Target: thioredoxin domain-containing protein from Drosophila.

Target sequence: MSAYRNRLLSLMKAHRRLTSAGSSRRQPIFDVETRKDFERRVINSDRPVVVDFHASWCCPCKALAPRLENIVSEQGGKVRLARVDIDEHGELAMDYNVGSVPSLVVINKGKVVNRMVGLQTSEYIRDWLKKVMSHDEN

Starting binder: MSAEEILRLLKNGNGEQAYEYAISGYSSKESAKVIYEYYSKNPPKSEESRKKFKWFKRLYYRYFKQ

Modelled complex:
Amino acid sequence: MSAYRNRLLSLMKAHRRLTSAGSSRRQPIFDVETRKDFERRVINSDRPVVVDFHASWCCPCKALAPRLENIVSEQGGKVRLARVDIDEHGELAMDYNVGSVPSLVVINKGKVVNRMVGLQTSEYIRDWLKKVMSHDEN
Amino acid sequence: MSAEEILRLLKNGNGEQAYEYAISGYSSKESAKVIYEYYSKNPPKSEESRKKFKWFKRLYYRYFKQ
Repeated sequence: MSAYRNRLLSLMKAHRRLTSAGSSRRQPIFDVETRKDFERRVINSDRPVVVDFHASWCCPCKALAPRLENIVSEQGGKVRLARVDIDEHGELAMDYNVGSVPSLVVINKGKVVNRMVGLQTSEYIRDWLKKVMSHDEN
Repeated sequence: MSAEEILRLLKNGNGEQAYEYAISGYSSKESAKVIYEYYSKNPPKSEESRKKFKWFKRLYYRYFKQ
């Protein structure tokens, strides 16, 4: 009986991690839920964060997202990906001078250190991120 | 480019193409002006189109209001 209960608890914890904002702060890829969440998980991050400003109605954004997720996952946790929906967080997008979507803004130590606008190939994004990561490891 | 193309698409009833062109564009200032001015006179009716308008309205205010 205890093995069954432990298995159930593990499934409940996995479910919370997939659906709970509180349990997702250690995930390398996450959706920003509030301005406080952005401050904590992006501005105050101990590593660089790629911020993907996107919208549900933006077809190029939808094409970019899986490329970004794959490339960030390849980095072994050295960089995180924060997804910001501009329909939910329009004022935040304006604060970072986002004009069109998709826009990537890289934040390290609370400061913008790079940006990229528009849909790009996976190879272009990998090369770009390697350069960003090299400057970050200073 | 292409505020003129965005307006042509809007006037011809091709609103979705106009949005696609505007969001992919390199000149968000001109796109915001055309989209805002058109939809201020021709309010969007669908929820998705209202979201799109809301974004371009924010851009318009950023670029043209102080």

All structures here are computed, so read every effect on binding as a prediction, not a measurement.

## Mutant 1: K29→E

The swap reverses a charge in binder helix 3, where K29 makes no lasting contact with the target. It is predicted to be neutral, and the starting design remains the current lead. E29 also stays out of the interface, which probably explains the tolerance. Elsewhere, binder R58 loses its salt bridge to target E91 at no apparent cost.

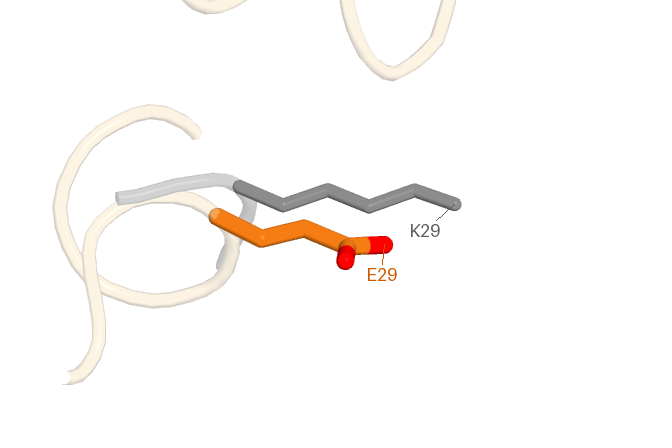
K29→E, with no target residue near enough to draw; close-ups show the old side chain in gray, the new in orange and target residues in blue. Dashes in these pictures mark polar contacts in a single prediction; the description keeps to bonds found in a majority of the models.

## Mutant 2: R58→E

In binder helix 4, R58 lies against target G90 and M94 and forms the salt bridge with E91. The mutant is far less likely to bind, by the model, and is dropped. No reliable complex emerges. Glutamate would put a negative charge beside E91, and its shorter chain would cover less of M94.

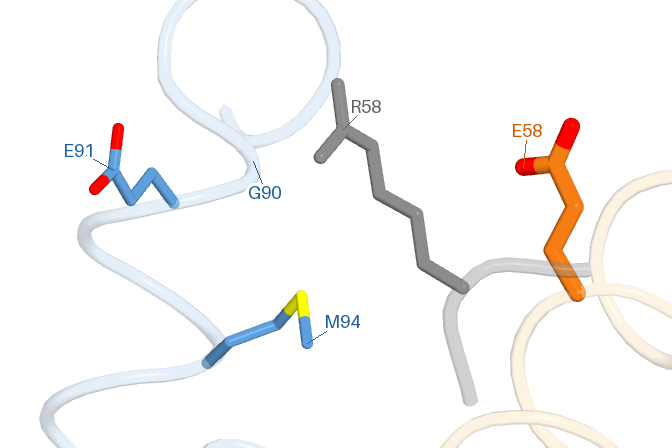
R58→E with target G90, E91 and M94.

## Mutant 3: R58→N

The same binder arginine, next to target G90, E91 and M94, now becomes a small, uncharged amide. This is expected to hurt badly, so R58 stays. Again the model cannot settle on a bound position, so charge repulsion cannot be the whole explanation. Since mutant 1 tolerates losing the salt bridge, arginine's length probably matters alongside its charge.

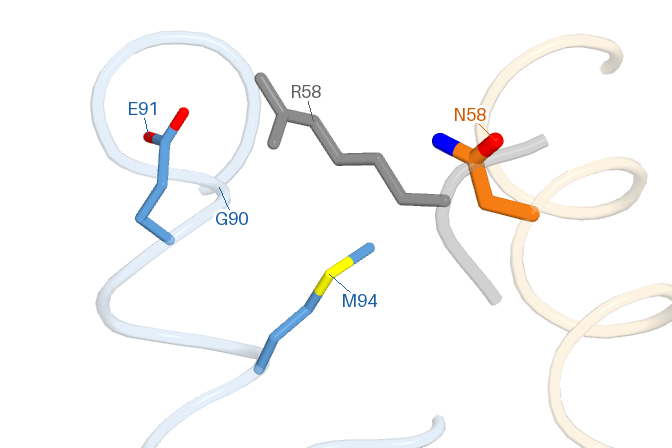
R58→N beside target G90, E91 and M94.

## Mutant 4: W55→L

Binder W55, in helix 4, sits among target W57, I86, A93, M94 and V98. The swap is predicted to be strongly deleterious and is not kept. The binder has no dependable placement without the tryptophan. Leucine is hydrophobic too, but is probably too small to span this nonpolar patch as the broad indole ring does.

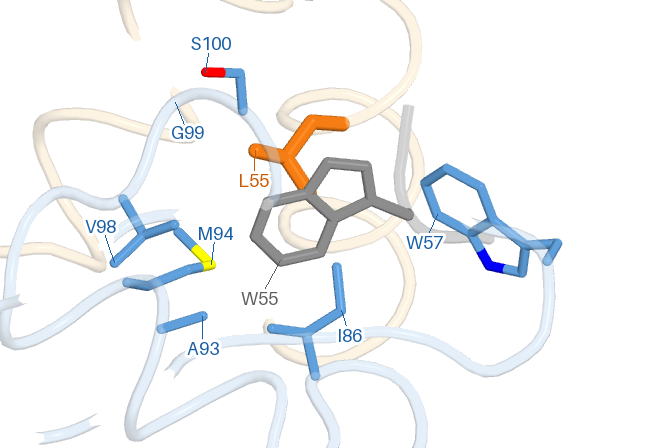
W55→L amid target W57, I86, A93, M94 and V98 to S100.

## Mutant 5: K52→I

K52 of binder helix 4 rests against target W57. With isoleucine here, the design is far more likely to bind, by the model, and becomes the current lead. I52 keeps the W57 contact, and a branched hydrocarbon plausibly suits that ring better than a flexible, charged lysine. Binder helix 2 also adjusts: E16 and Y19 now meet W57, E16 reaches target C59, and I23 leaves W57.

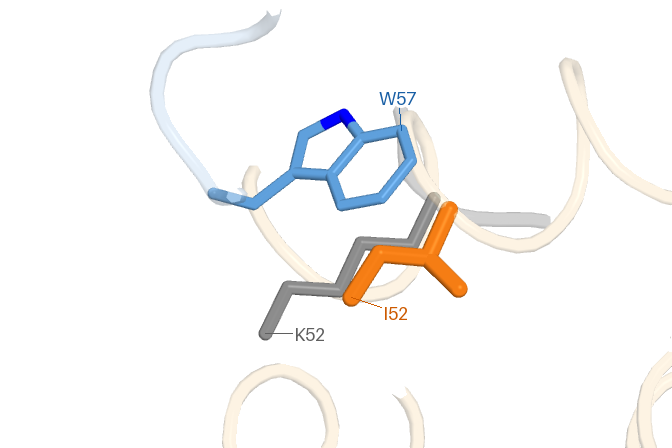
K52→I against target W57.

## Mutant 6: I52→A

This swap trims binder I52, the partner of target W57, to a methyl group. It is expected to hurt, and the lead keeps I52. Alanine still touches W57, but binder E16 loses that ring and Y19 loses its contact and backbone hydrogen bond with target V101. New contacts from binder I23 to target P60 and S100, and from W55 to G99, do not compensate. The position seems to need nonpolar bulk, beyond simply having no charge.

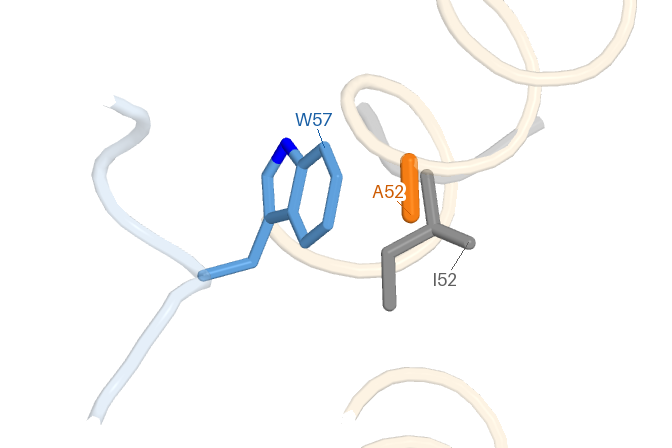
I52→A by target W57, with the old binder laid onto the new pose.

## Mutant 7: Y19→V

Y19, in binder helix 2, contacts target W57, C58 and V101 and hydrogen-bonds to the V101 backbone. The model rates the valine mutant far less likely to bind, and it is set aside. No trustworthy pose is found. Valine lacks both the ring and the hydroxyl, so either loss could be responsible.

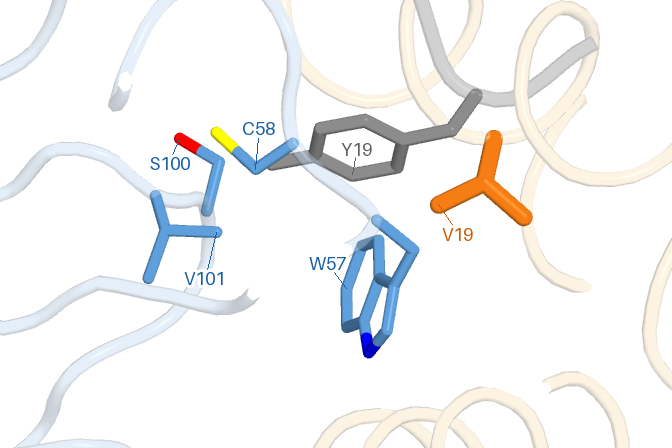
Y19→V laid onto the earlier design's pose, with target W57, C58, S100 and V101.

## Mutant 8: Y19→F

Phenylalanine keeps the binder ring that meets target W57, C58 and V101, removing only the hydroxyl. The swap is predicted to be severely deleterious, and Y19 is retained. The complex is again too uncertain to inspect. With both replacements faring so poorly, the likely requirement is a hydroxyl held within reach of the V101 backbone.

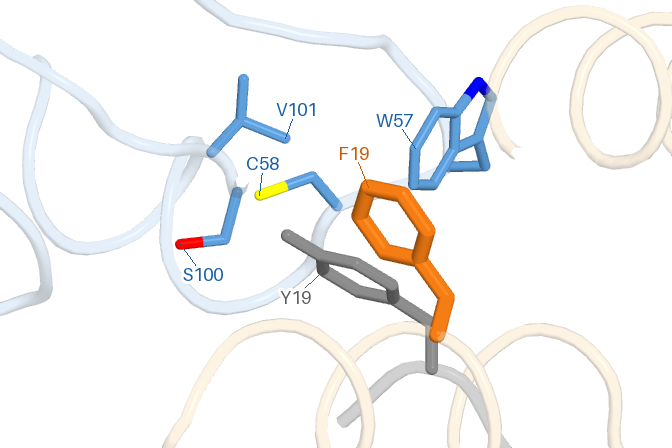
Y19→F overlaid on the earlier design's pose, near target W57, C58, S100 and V101.

## Mutant 9: Y63→N

Late in binder helix 4, Y63 only grazes target G99. Asparagine is expected to hurt a great deal, leaving the current lead in place. N63 has no stable contact with the target, and binder E16 loses target C59. These small changes do not explain so large an effect; the tyrosine may help support the binder's own fold.

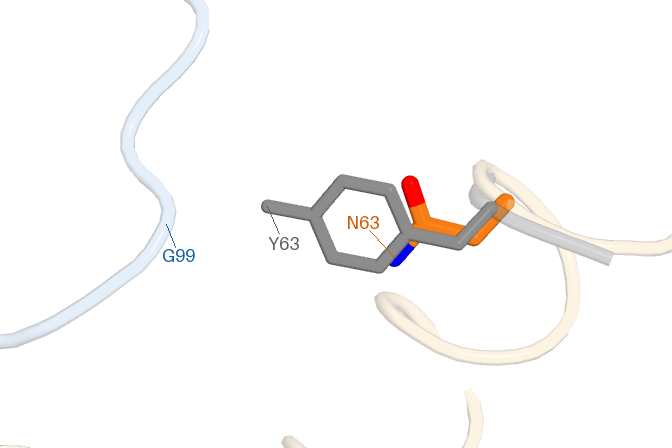
Y63→N near target G99.

## Mutant 10: L59→H

Binder L59, one helical turn past W55, covers target M94 and G99. This mutant is much less likely to bind, by the model, and goes no further. It yields no convincing complex. A polar, rigid imidazole is probably a poor substitute for leucine against the methionine side chain.

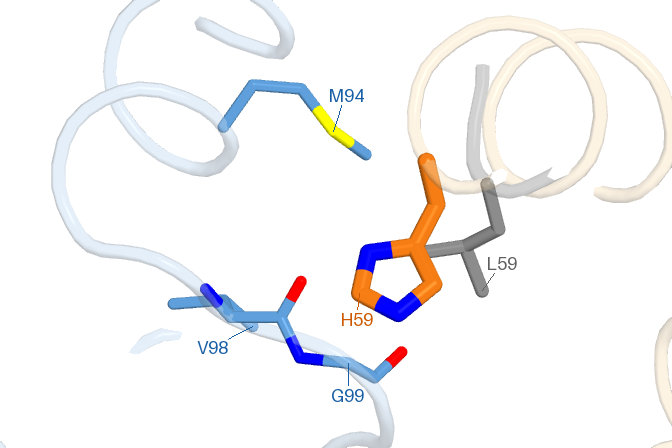
L59→H placed on the earlier design's pose, with target M94, V98 and G99.

## Mutant 11: E48→S

E48, early in binder helix 4, leans on target W57. Serine is predicted to be beneficial, and this mutant becomes the current lead, carrying K52→I/E48→S. S48 only brushes W57, while binder E16 loses target C59 and W55 loses a hydrogen bond to the G99 backbone. The contacts therefore do not explain the gain. Removing a negative charge from the vicinity of W57 and the acidic target D87 is one possibility.

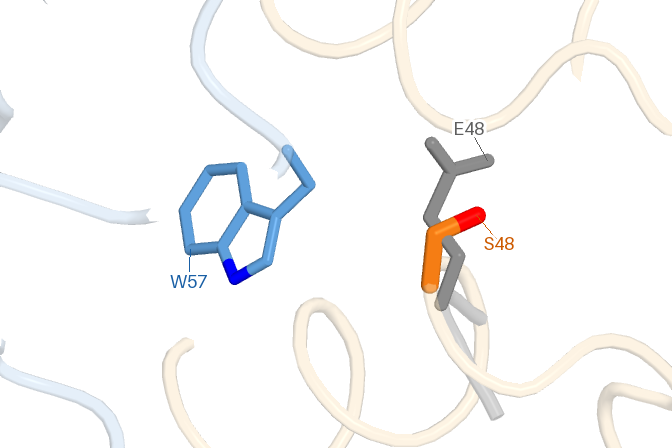
E48→S next to target W57.

## Mutant 12: K51→R

Binder K51, in helix 4, touches target W57 and D87. Arginine is expected to make no real difference, so the lead keeps lysine. R51 holds both contacts and adds a salt bridge to D87 and a hydrogen bond to target S56. Such polar bonds may gain little over the interactions with water that they replace.

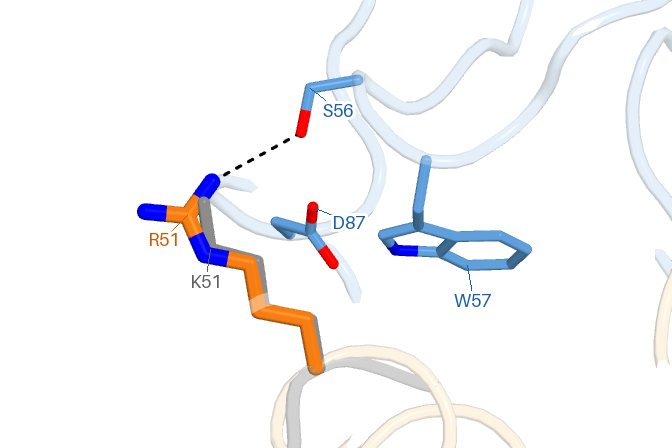
K51→R with target S56, W57 and D87.

## Mutant 13: E16→P

In binder helix 2, E16 lies against target W57. By the model, the proline mutant is about as likely to bind, and the lead is unchanged. P16 preserves the W57 contact, suggesting that the carboxylate is dispensable. Proline often disrupts helices, but is probably tolerated here because the position is near the start of one.

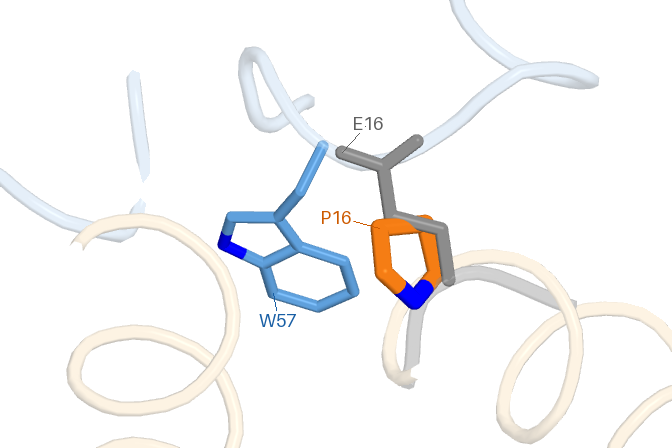
E16→P beside target W57.

## Mutant 14: L59→E

This swap puts an acid where binder L59 meets target M94 and G99. The predicted effect is strongly deleterious, and L59 stays. As with histidine, the model finds no credible way to seat the binder. Both results point to a need for a nonpolar side chain, and burying a charge would be especially costly.

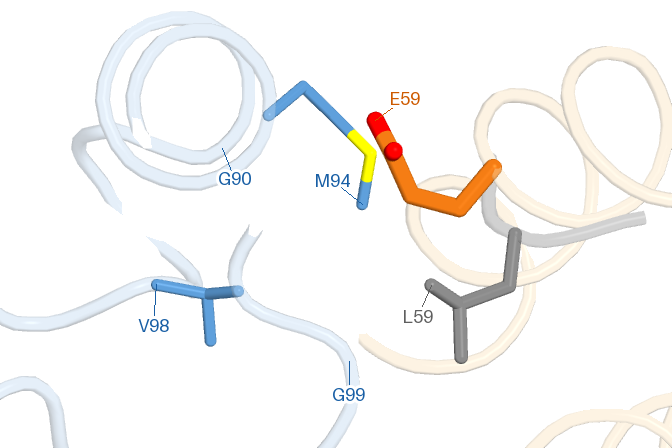
L59→E laid onto the earlier design's pose, with target G90, M94, V98 and G99.

## Mutant 15: R62→M

R62, in binder helix 4, contacts target M94 and N97 and hydrogen-bonds to the V98 backbone. Methionine is expected to hurt and is not carried forward. M62 still meets M94 but loses N97 and the hydrogen bond. It appears to replace arginine's hydrocarbon stem while offering nothing for the polar tip.

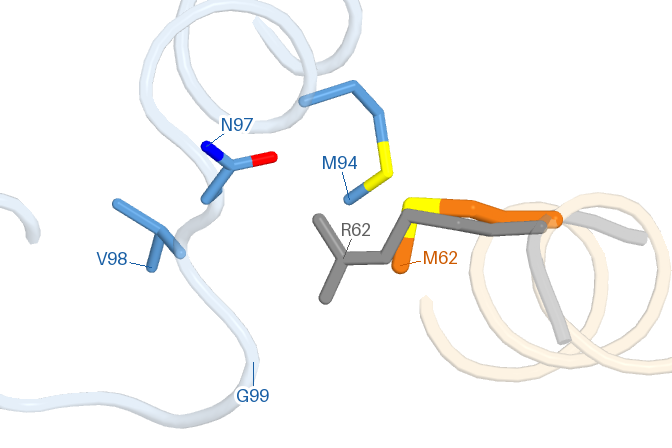
R62→M with target M94, N97, V98 and G99.

## Mutant 16: E16→F

An aromatic ring replaces binder E16, whose contact is target W57. The design becomes far less likely to bind, by the model, so E16 remains. F16 spreads over W57, C58, C59 and P60, binder I23 gains target S100, and W55 gains contact and a backbone hydrogen bond with G99. However, binder Y19, E20 and S28 lose their packing against target V101, P60 and G99, respectively. Given that compact proline is tolerated, the bulky ring probably pushes the binder out of its preferred fit.

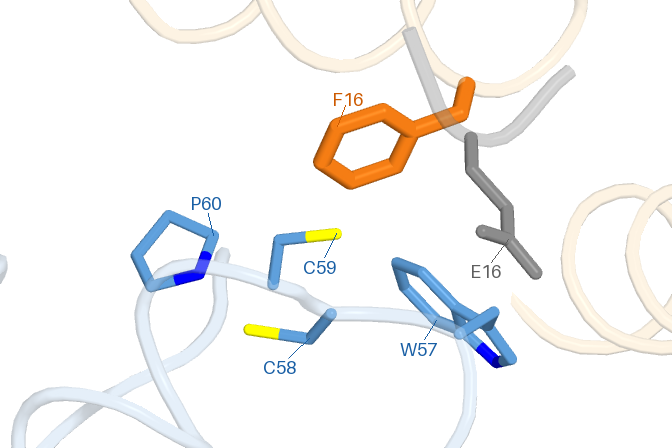
E16→F with target W57, C58, C59 and P60.

## Mutant 17: I23→Y

In the current lead, I23 of binder helix 2 makes only glancing contact with target P60, S100 and V101. The swap is predicted to be neutral and is not adopted. Y23 reaches target P60, P102 and G118 and hydrogen-bonds to the L119 backbone. Binder Y19 gains target C58 and W55 bonds to the G99 backbone, while E20 loses P60. There seems to be room for a larger residue, though the contacts do not show why filling it brings no gain.

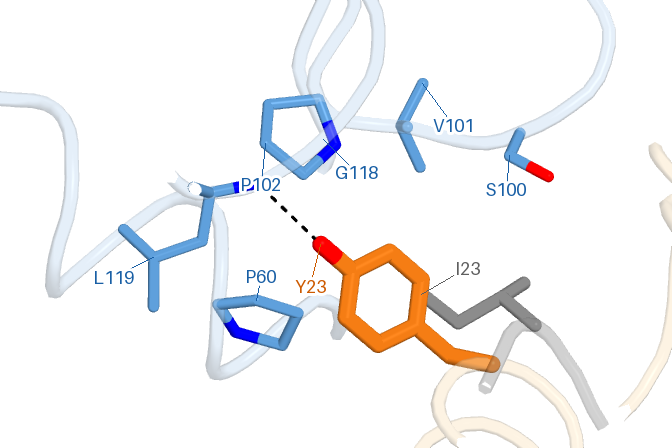
I23→Y with target P60, S100, V101, P102, G118 and L119.

## Mutant 18: R62→I

A branched hydrophobe replaces binder R62, which touches target M94 and N97 and bonds to the V98 backbone. This is predicted to be deleterious, and the lead keeps arginine. I62, like M62, retains only the M94 contact. The shared result suggests that this position needs both reach and a hydrogen-bond donor.

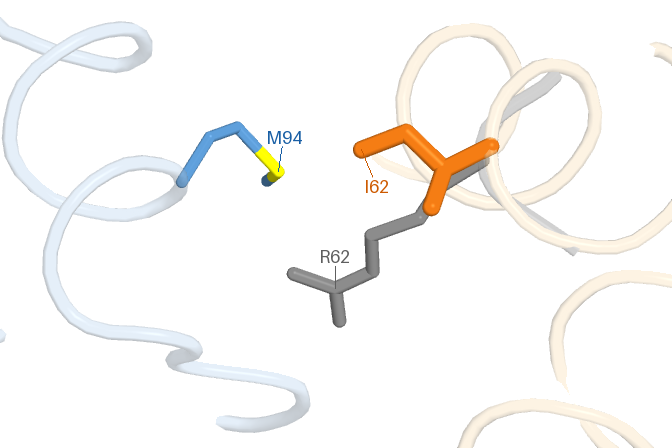
R62→I by target M94, with the old binder laid onto the new pose.

## The final design and what the target favors

The best design is mutant 11, which carries E48→S/K52→I. By the model, it is far more likely to bind than the starting design, and its interface is predicted with confidence.

Final binder: MSAEEILRLLKNGNGEQAYEYAISGYSSKESAKVIYEYYSKNPPKSESSRKIFKWFKRLYYRYFKQ

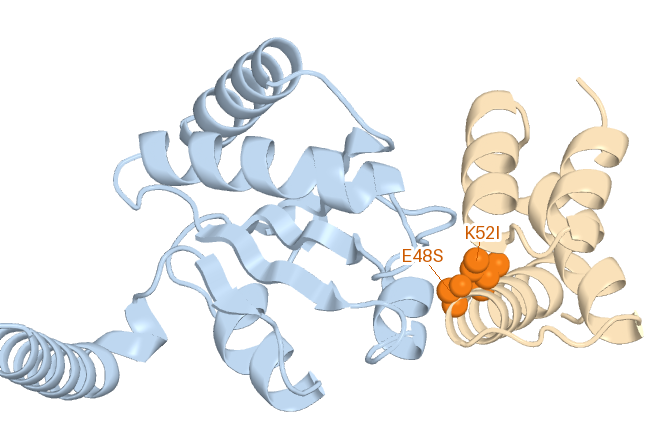
The final complex, with the target in pale blue, the binder in pale orange and the changed side chains, S48 and I52, as orange spheres.

The predictions favor a nonpolar core on binder helix 4: a branched hydrophobe at 52 against target W57, tryptophan at 55 across W57, I86, A93, M94 and V98, and leucine at 59 over M94 and G99. Around it, they favor residues that combine packing with a polar bond. These are binder Y19 with its hydroxyl at the target V101 backbone, R58 along M94 and E91, and R62 reaching the V98 backbone. Serine is preferred to glutamate at binder 48, and Y63 is worth keeping despite its slight contact.

Binder positions 23, 29 and 51 tolerate the swaps tried, and 16 accepts proline, but added contacts alone do not ensure better predicted binding. The model argues against smaller side chains at 52, 55 or 58, polar ones at 59, purely nonpolar ones at 19 or 62, and a bulky ring at 16.